The feature that stands out on this target is a tryptophan on a helix, offered to the binder as a broad aromatic face. The target is gamma-interferon-inducible lysosomal thiol reductase from the copepod Tigriopus californicus, and the binder is a nanobody. Everything below, structures and outcomes alike, is computed; nothing here was measured in an assay.

Target sequence: MRVLAWSIFFALNVVSVVHGQSNPVLVELYYESLCPYCQEFFLNQLNGTQNILQDSGIMEVRIYPYGNAQQEQLPDGSWNFTCQHGHRECLGNIAEACILDEAQYDPALFMNVIACMEASNDPADATEACVKQWSKLDYDQINTCREGPKGIKLHHEMGLKTESLDPEHNFVPWIVVDGKHSNDIQNQAQDNLLKFVCESFGGEKPSECQEVKSVWDRMLALYQRIKIDIL

Starting binder sequence: EVQLVESGGGLVQAGESLRLSCAASGSITTIDITGWYRQPPGKQREGVAAILSNGTTDYAESVKGRFAISKANAKNTVYLQMNSLRPEDTAVYYCKVLYEERTYWGQGTQVTVSS

Computed backbone of the complex, before any changes:
Amino acid sequence: MRVLAWSIFFALNVVSVVHGQSNPVLVELYYESLCPYCQEFFLNQLNGTQNILQDSGIMEVRIYPYGNAQQEQLPDGSWNFTCQHGHRECLGNIAEACILDEAQYDPALFMNVIACMEASNDPADATEACVKQWSKLDYDQINTCREGPKGIKLHHEMGLKTESLDPEHNFVPWIVVDGKHSNDIQNQAQDNLLKFVCESFGGEKPSECQEVKSVWDRMLALYQRIKIDIL
Amino acid sequence: EVQLVESGGGLVQAGESLRLSCAASGSITTIDITGWYRQPPGKQREGVAAILSNGTTDYAESVKGRFAISKANAKNTVYLQMNSLRPEDTAVYYCKVLYEERTYWGQGTQVTVSS
């Protein structure tokens, strides 16, 4: 019986060691395809941060194209959308939702394509070129999706997710981190996402958090990853 | 071959703005990366900003919110808008490009910010 007590203490120590890893920081972006501030966040913060951190495992990213759109169910059970920046924004949102679905919501597969589209004056029009240049995704599947009822369904589901936000969003880009939104979270994540994620991570910070790489070295790394992913 | 010409440097007062240009010569199509470096007096050259061909930008922490890099694709020209300039921004500014797997440097343009 006294040997059993020793074994229990040893097992508790082993269990403690197994719980040593922390969960990644979950970053959720609620946006719309023609918002200039959303485009700025993609190009200045999100794409670069994803590239720096993608091998570290400390950040998980989810994005939701819908933003300040509104939706109305039609008599046939389909959906009509009204988008803040006009019909072309709805088409851009739908195209991006279709890309997310084809990429199985994996940022390693979709982020460069979405960034390419968001760098355009018309994301919907840029879809074919961006998909073909920056990914191995099947453009024909994406095009069928965005021109048909699947694209409408995906955008409706993005709307349900966006409309369920608590607190309700009242601007875009709307940034939620680990299920929370506040002015402090929004401002810090929008100003320097890499720093915010690195400070929010509860575990040992990877070397990527130390910002020792030059601006050029960070950009070269991103360029080289884009080339590898396209091949 | 690519030649880079920087322009727009000069002497300004603290708090003023300058716009630098980096123009690439020749019949070139797509520059993959354009970056700006600066070399302060007596210090090593340091990266300031960069822009990728897809429009993605990045900045050194010391210039975020004050500097903006942009490009005019039709002109093969990249701009650095420098706002709210400080004496510590005094440096020779160089552009650097990646084109067809090779890097090229400009000759530099002097920026002097007086207090």

Binder numbering simply counts along the chain shown. The tryptophan is target W216. In the starting model, binder I33 (CDR1), Y37 (framework), K96 and L98 (both CDR3) all rest against it. CDR2 covers neighbouring helices, with L52 on target M219, L222 and Y223. Two salt bridges sit around the greasy centre: binder D58 to target R218, and binder E101 to target K227. Each trial changes the best design so far, which I call the template.

### Trial 1: T57A + L98M

T57, in CDR2, shares a backbone-to-backbone H-bond with target L43. L98, in CDR3, lies against target W216 and Y223. With T57A + L98M in place, the target is predicted to be engaged better than by the starting design, so both substitutions enter the template. A57 keeps the backbone H-bond, while M98 keeps both aromatic neighbours and adds target L220. Methionine's long, nonpolar chain plausibly suits this greasy patch, but the two substitutions came together and the credit can't be split.

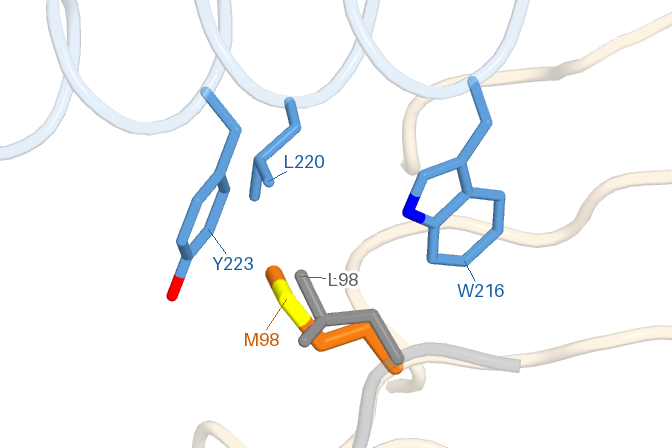
L98M in close-up, old side chain in gray and new one in orange, with target W216, L220 and Y223 in blue. Only one of the repeated predictions is pictured each time, with dashes for its possible hydrogen bonds; the text goes by what most predictions agree on, which may be fewer bonds.

### Trial 2: K96P

K96 is a CDR3 lysine whose side chain lies along target W216. Assuming the binder acquires K96P, the modelled complex with the target will be more stable, and P96 joins the template. The proline still rests against W216, so the contact list hardly changes. A likely reason is that a compact nonpolar residue sits more comfortably beside an aromatic ring than a charged chain that prefers water.

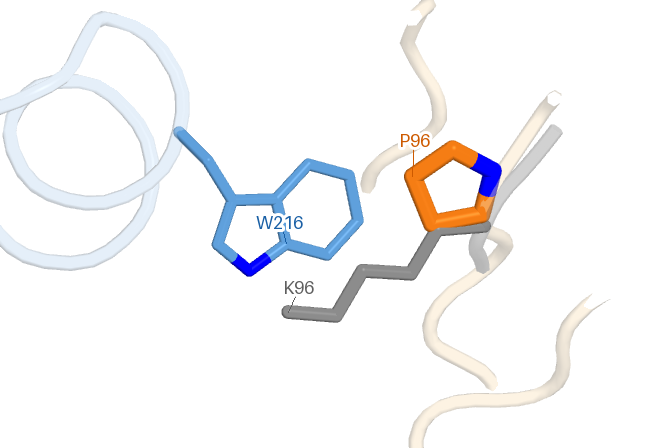
K96P in close-up, with target W216.

### Trial 3: N54S + D58Q + Y59R

All three positions are in CDR2. The N54 side chain H-bonds to the backbone of target N112 and lies against C116 and W134. D58 forms a salt bridge with target R218. Y59 H-bonds to target N44 and, through its own backbone, to R218. N54S + D58Q + Y59R within the binding region is predicted to disfavor binding to the target, by a wide margin, and the template stands. The variant has no reliably modelled pose, so its new contacts can't be read. One plausible factor is charge: D58Q gives up the negative partner of R218, and Y59R adds a positive charge nearby. The trio doesn't show which change matters most.

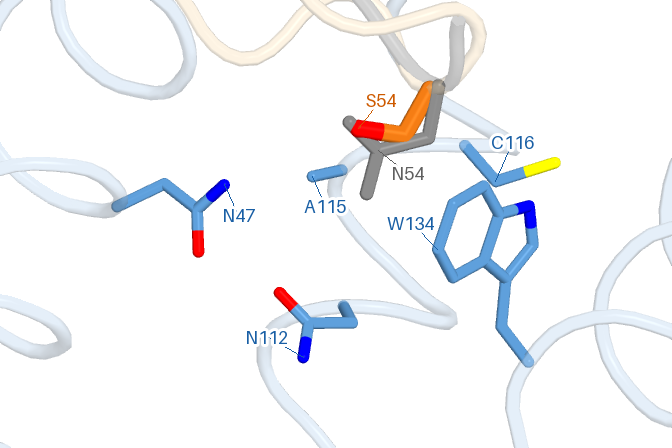
N54S in close-up, with target N47, N112, A115, C116 and W134.

### Trial 4: N54D

Here N54 changes alone, with the same target contacts at stake: N112, C116 and W134. Here is the call for N54D: predicted binding is down, and steeply. The template keeps its asparagine. No dependable pose comes back for the variant. Aspartate is nearly the same size as asparagine, so the likelier culprit is the negative charge, placed where a neutral amide had been making a polar contact.

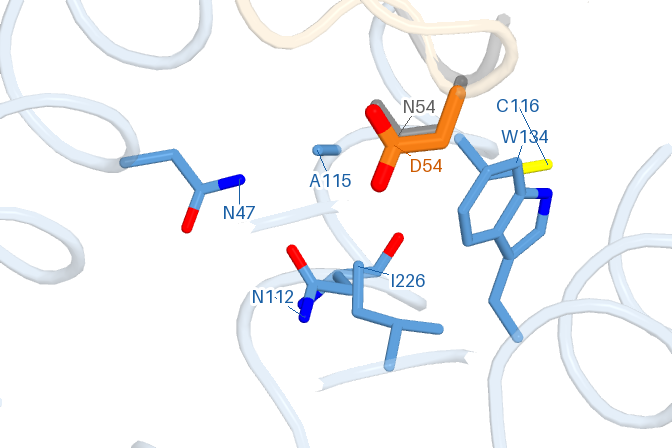
N54D laid onto the earlier design's pose, with target N47, N112, A115, C116, W134 and I226.

### Trial 5: I33F + L52F + T56I

I33 (CDR1) sits among target W216, M219, L220 and Y223. L52 (CDR2) touches target W134, M219, L222 and Y223. T56 (CDR2) H-bonds to target N47. With I33F + L52F + T56I in place, the target is predicted to be engaged far worse than by the template, which stays as it was. The pose is too uncertain to give new contacts. Two larger aromatic rings may crowd a surface already filled by aliphatic side chains, and isoleucine can't replace threonine's side-chain H-bond. Which of these dominates is unresolved.

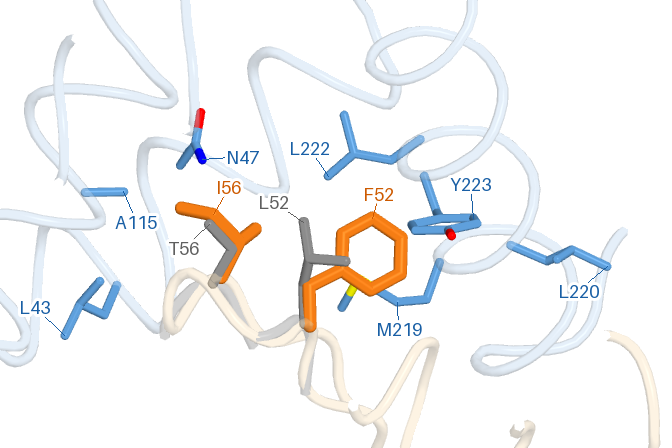
L52F and T56I laid onto the earlier design's pose, with target L43, N47, A115, M219, L220, L222 and Y223.

### Trial 6: L52A

L52 is tested alone, with its contacts to target W134, M219, L222 and Y223. Assuming the binder acquires L52A, the complex with the target is expected to be much less stable, and L52 remains in the template. The variant isn't placed with any confidence. Alanine is nonpolar too, but far smaller, so the probable loss is hydrophobic contact area.

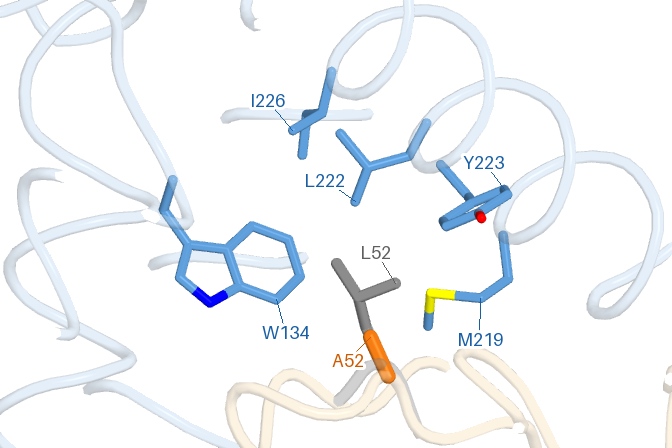
L52A in close-up, with target W134, M219, L222, Y223 and I226.

### Trial 7: A57N

A57 holds the backbone H-bond to target L43 and lies against target N44. A57N within the binding region is predicted to favor binding to the target, and N57 enters the template. The L43 H-bond and the N44 contact both stay, and N57 adds an H-bond to N44. Some nearby polar contacts are exchanged: Y59 loses its H-bond to N44 and E61 its H-bond to target N192, while K64 leaves N192 and H-bonds to the backbone of target D191. The likely gain is a polar side chain facing a polar target residue.

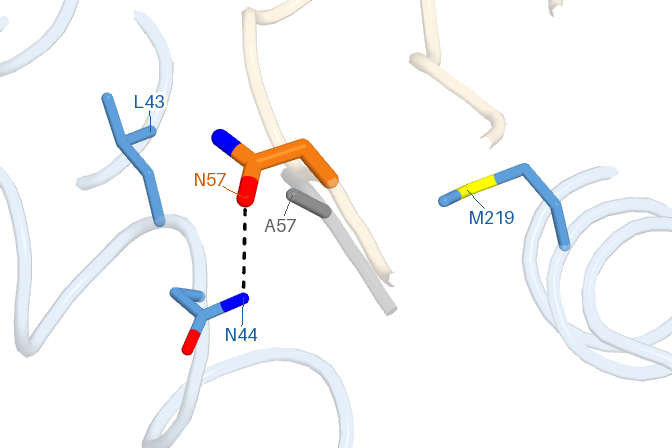
A57N in close-up, with target L43, N44 and M219.

### Trial 8: G55T

G55, in CDR2, only grazes target L43 and A119. Here is the call for G55T: predicted binding is sharply down, so the glycine stays. The model doesn't settle on a trustworthy pose. With the backbone this close to the helices, even a modest side chain may have no room.

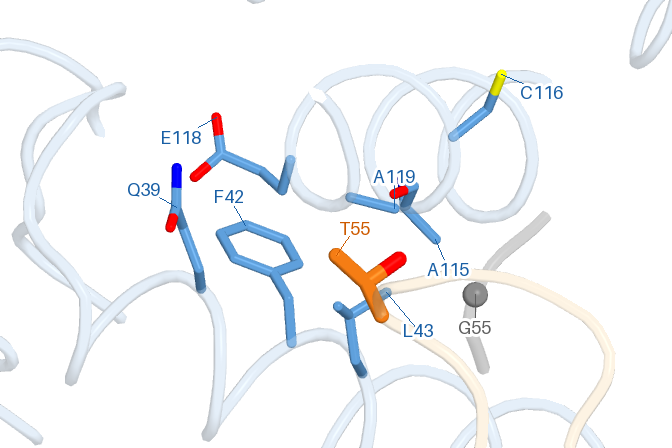
G55T laid onto the earlier design's pose, with target Q39, F42, L43, A115, C116, E118 and A119.

### Trial 9: D32N + I51F + Y59L

D32 (CDR1) H-bonds to target Y223. I51 (CDR2) just brushes target M219, and Y59 (CDR2) has a backbone H-bond to target R218. With D32N + I51F + Y59L in place, the target is predicted to be engaged better than by the template, and all three are carried forward. N32 has no steady target contact, F51 still only brushes M219, and L59 lightly meets target N44 and V215. The visible gains are in CDR1: the T29 backbone H-bonds to target Q133, and I31 reaches Q133 and W134. That shift may outweigh the lost Y223 and R218 contacts, but the contacts don't show which substitution causes it.

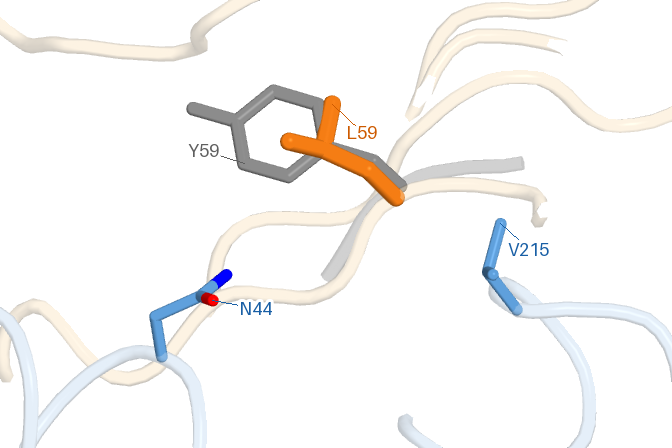
Y59L in close-up, with target N44 and V215.

### Trial 10: I31F + N54D

I31 (CDR1) lies against target Q133, W134, Y223 and L231. N54 now H-bonds to both the backbone and the side chain of target N112. Assuming the binder acquires I31F + N54D, the predicted complex with the target will be far less stable, and the template is unchanged. No reliable pose is available. The charge introduced by N54D could account for this, as it fared just as badly alone; the effect of I31F remains hidden.

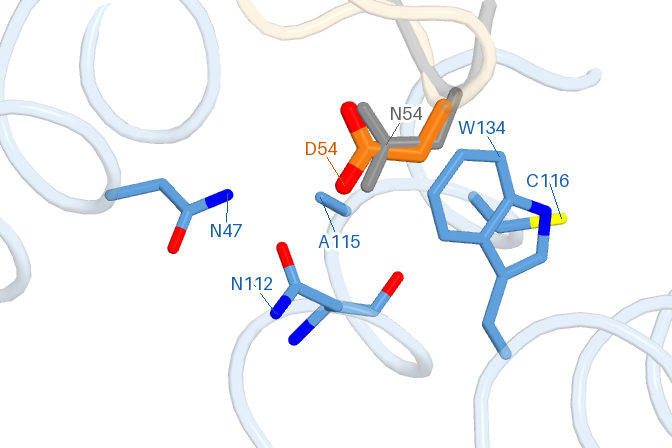
N54D laid onto the earlier design's pose, with target N47, N112, A115, C116 and W134.

### Trial 11: G35R + P96I

G35 (CDR1) comes just within reach of target W216, and P96 (CDR3) rests against it. G35R + P96I within the binding region is predicted to disfavor binding to the target strongly, so neither is kept. The pose can't be trusted. Arginine is long and charged, a poor replacement for a glycine beside a tryptophan, though the pair leaves P96I's share unknown.

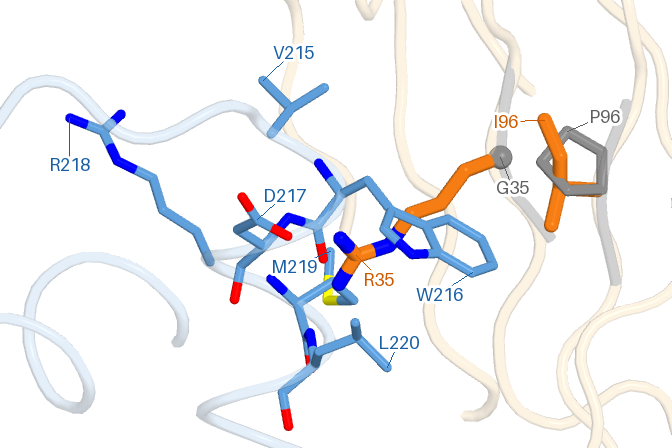
G35R and P96I laid onto the earlier design's pose, with target V215, W216, D217, R218, M219 and L220.

### Trial 12: M98I

M98 touches target W216 and Y223. Here is the call for M98I: predicted binding is far down, and methionine stays. I98 keeps W216 but loses Y223. N32 and L52 pick up Y223, while T29 and I31 lose Q133, and I31 also loses W134. Isoleucine is shorter than methionine, which may explain the lost reach; why CDR1 moves as well is unclear.

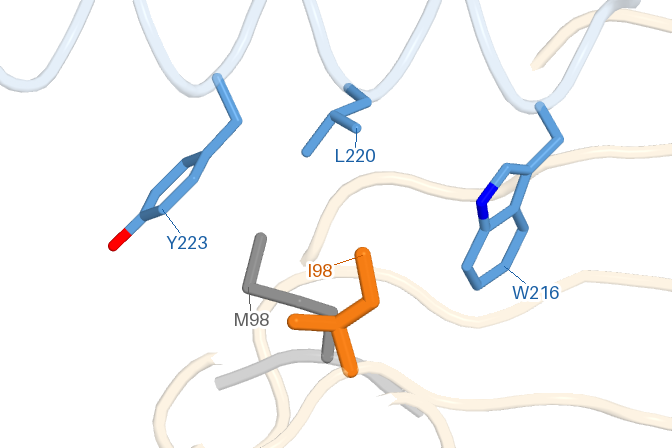
M98I in close-up, with target W216, L220 and Y223.

### Trial 13: G35D

G35 is tested alone, close to target W216. With G35D in place, the target is predicted to be engaged far worse than by the template, which keeps glycine. No pose is firm enough to interpret. Both added bulk and a negative charge beside a nonpolar ring are plausible causes.

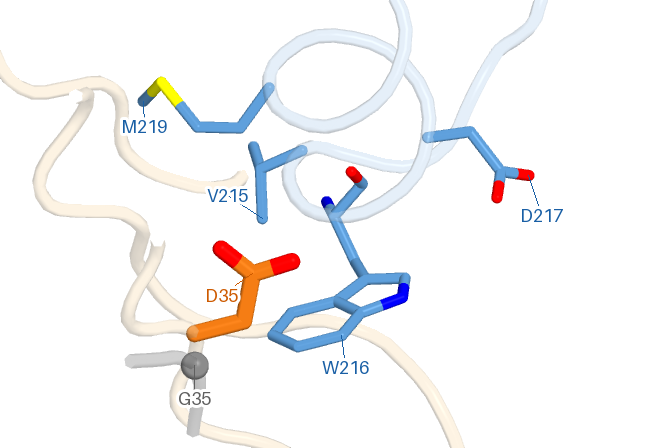
G35D laid onto the earlier design's pose, with target V215, W216, D217 and M219.

### Trial 14: N57T

N57 H-bonds to target N44 and shares the backbone H-bond with target L43. Assuming the binder acquires N57T, the complex with the target is predicted to be much less stable, and asparagine stays. T57 keeps both H-bonds but has less contact with N44. Y37 gains an H-bond to target S214, and N32 and L52 reach Y223, yet the CDR1 contacts with Q133 and W134 vanish. Those losses may matter most, though the contacts don't explain how position 57 triggers them.

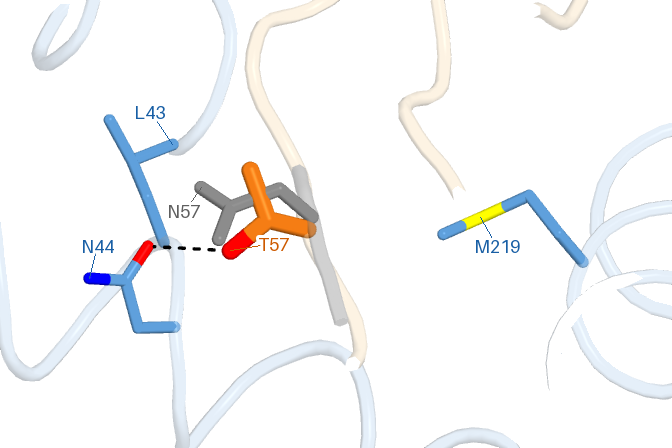
N57T in close-up, with target L43, N44 and M219.

### Trial 15: N54F + G55L + M98F

N54 holds target N112, C116 and W134; G55 skims L43 and A119; M98 covers W216 and Y223. N54F + G55L + M98F within the binding region is predicted to disfavor binding to the target by a large margin, and the template stands. The variant's pose is unreliable. Phenylalanine can't make asparagine's side-chain H-bonds, and leucine adds bulk at a tight glycine, but the three effects can't be separated.

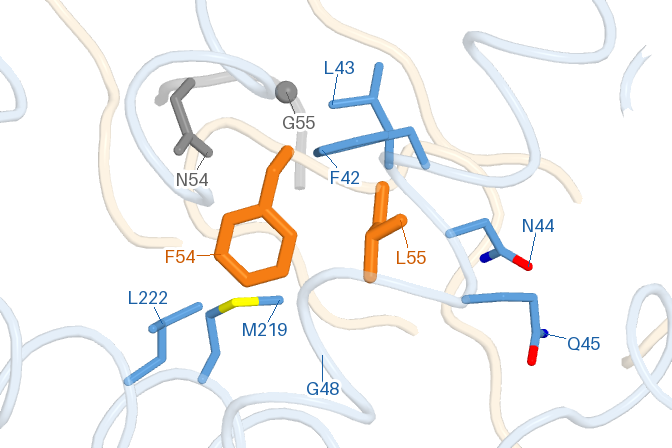
N54F and G55L laid onto the earlier design's pose, with target F42, L43, N44, Q45, G48, M219 and L222.

### Trial 16: P96L

P96 rests against target W216. Here is the call for P96L: predicted binding is roughly flat, so the template keeps proline. L96 holds the same W216 contact, which fits the idea that a nonpolar side chain of moderate size is enough here.

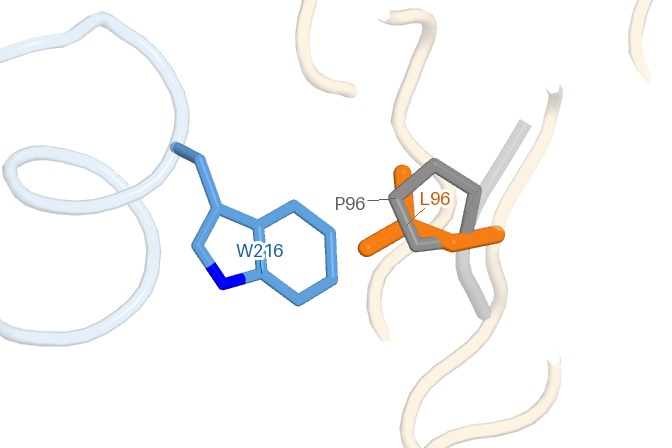
P96L in close-up, with target W216.

### Where it ends up

The overall best is the template left by trial 9. It carries D32N, I51F, T57N, Y59L, K96P and L98M, and is predicted to bind far better than the start.

Final binder sequence: EVQLVESGGGLVQAGESLRLSCAASGSITTINITGWYRQPPGKQREGVAAFLSNGTNDLAESVKGRFAISKANAKNTVYLQMNSLRPEDTAVYYCPVMYEERTYWGQGTQVTVSS

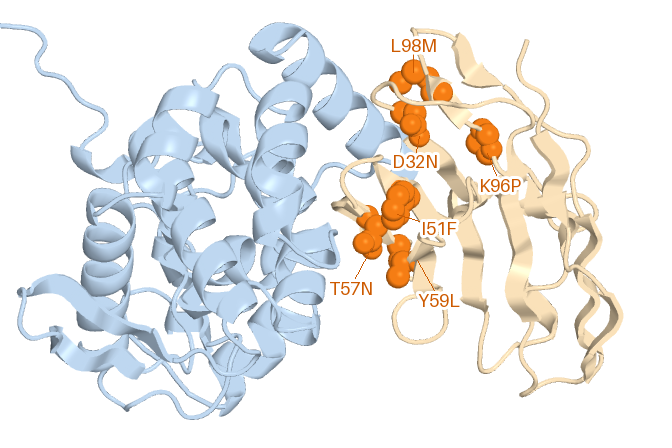
The whole final complex, target in pale blue and binder in pale orange, with side chains that differ from the start as orange spheres.

### What this target wants from a binder

The predictions favor a nonpolar centre. I33, L52 and M98 cover target W216, M219, L222 and Y223. Position 52 needs more bulk than alanine, and position 98 favors methionine over isoleucine. At 96, proline and leucine look equivalent beside W216; isoleucine was tried only alongside G35R, so it remains open.

Around that centre, specific polar groups matter. N54 is best left as a neutral asparagine facing target N112, since aspartate alone is predicted to be very costly. N57 suits target N44 better than alanine or threonine. D58 pairs with target R218 and E101 with K227; keeping both is sensible, though D58 was changed only within a trio and E101 never.

Avoid side chains at G55, where threonine alone fares badly, and at G35, where aspartate does. Be wary of swapping in larger aromatics at 31, 33, 52, 54 or 98: every such attempt is predicted to fail, but always in combination, so the doubt stays. The gain from D32N + I51F + Y59L likewise belongs to the set, not to any one member.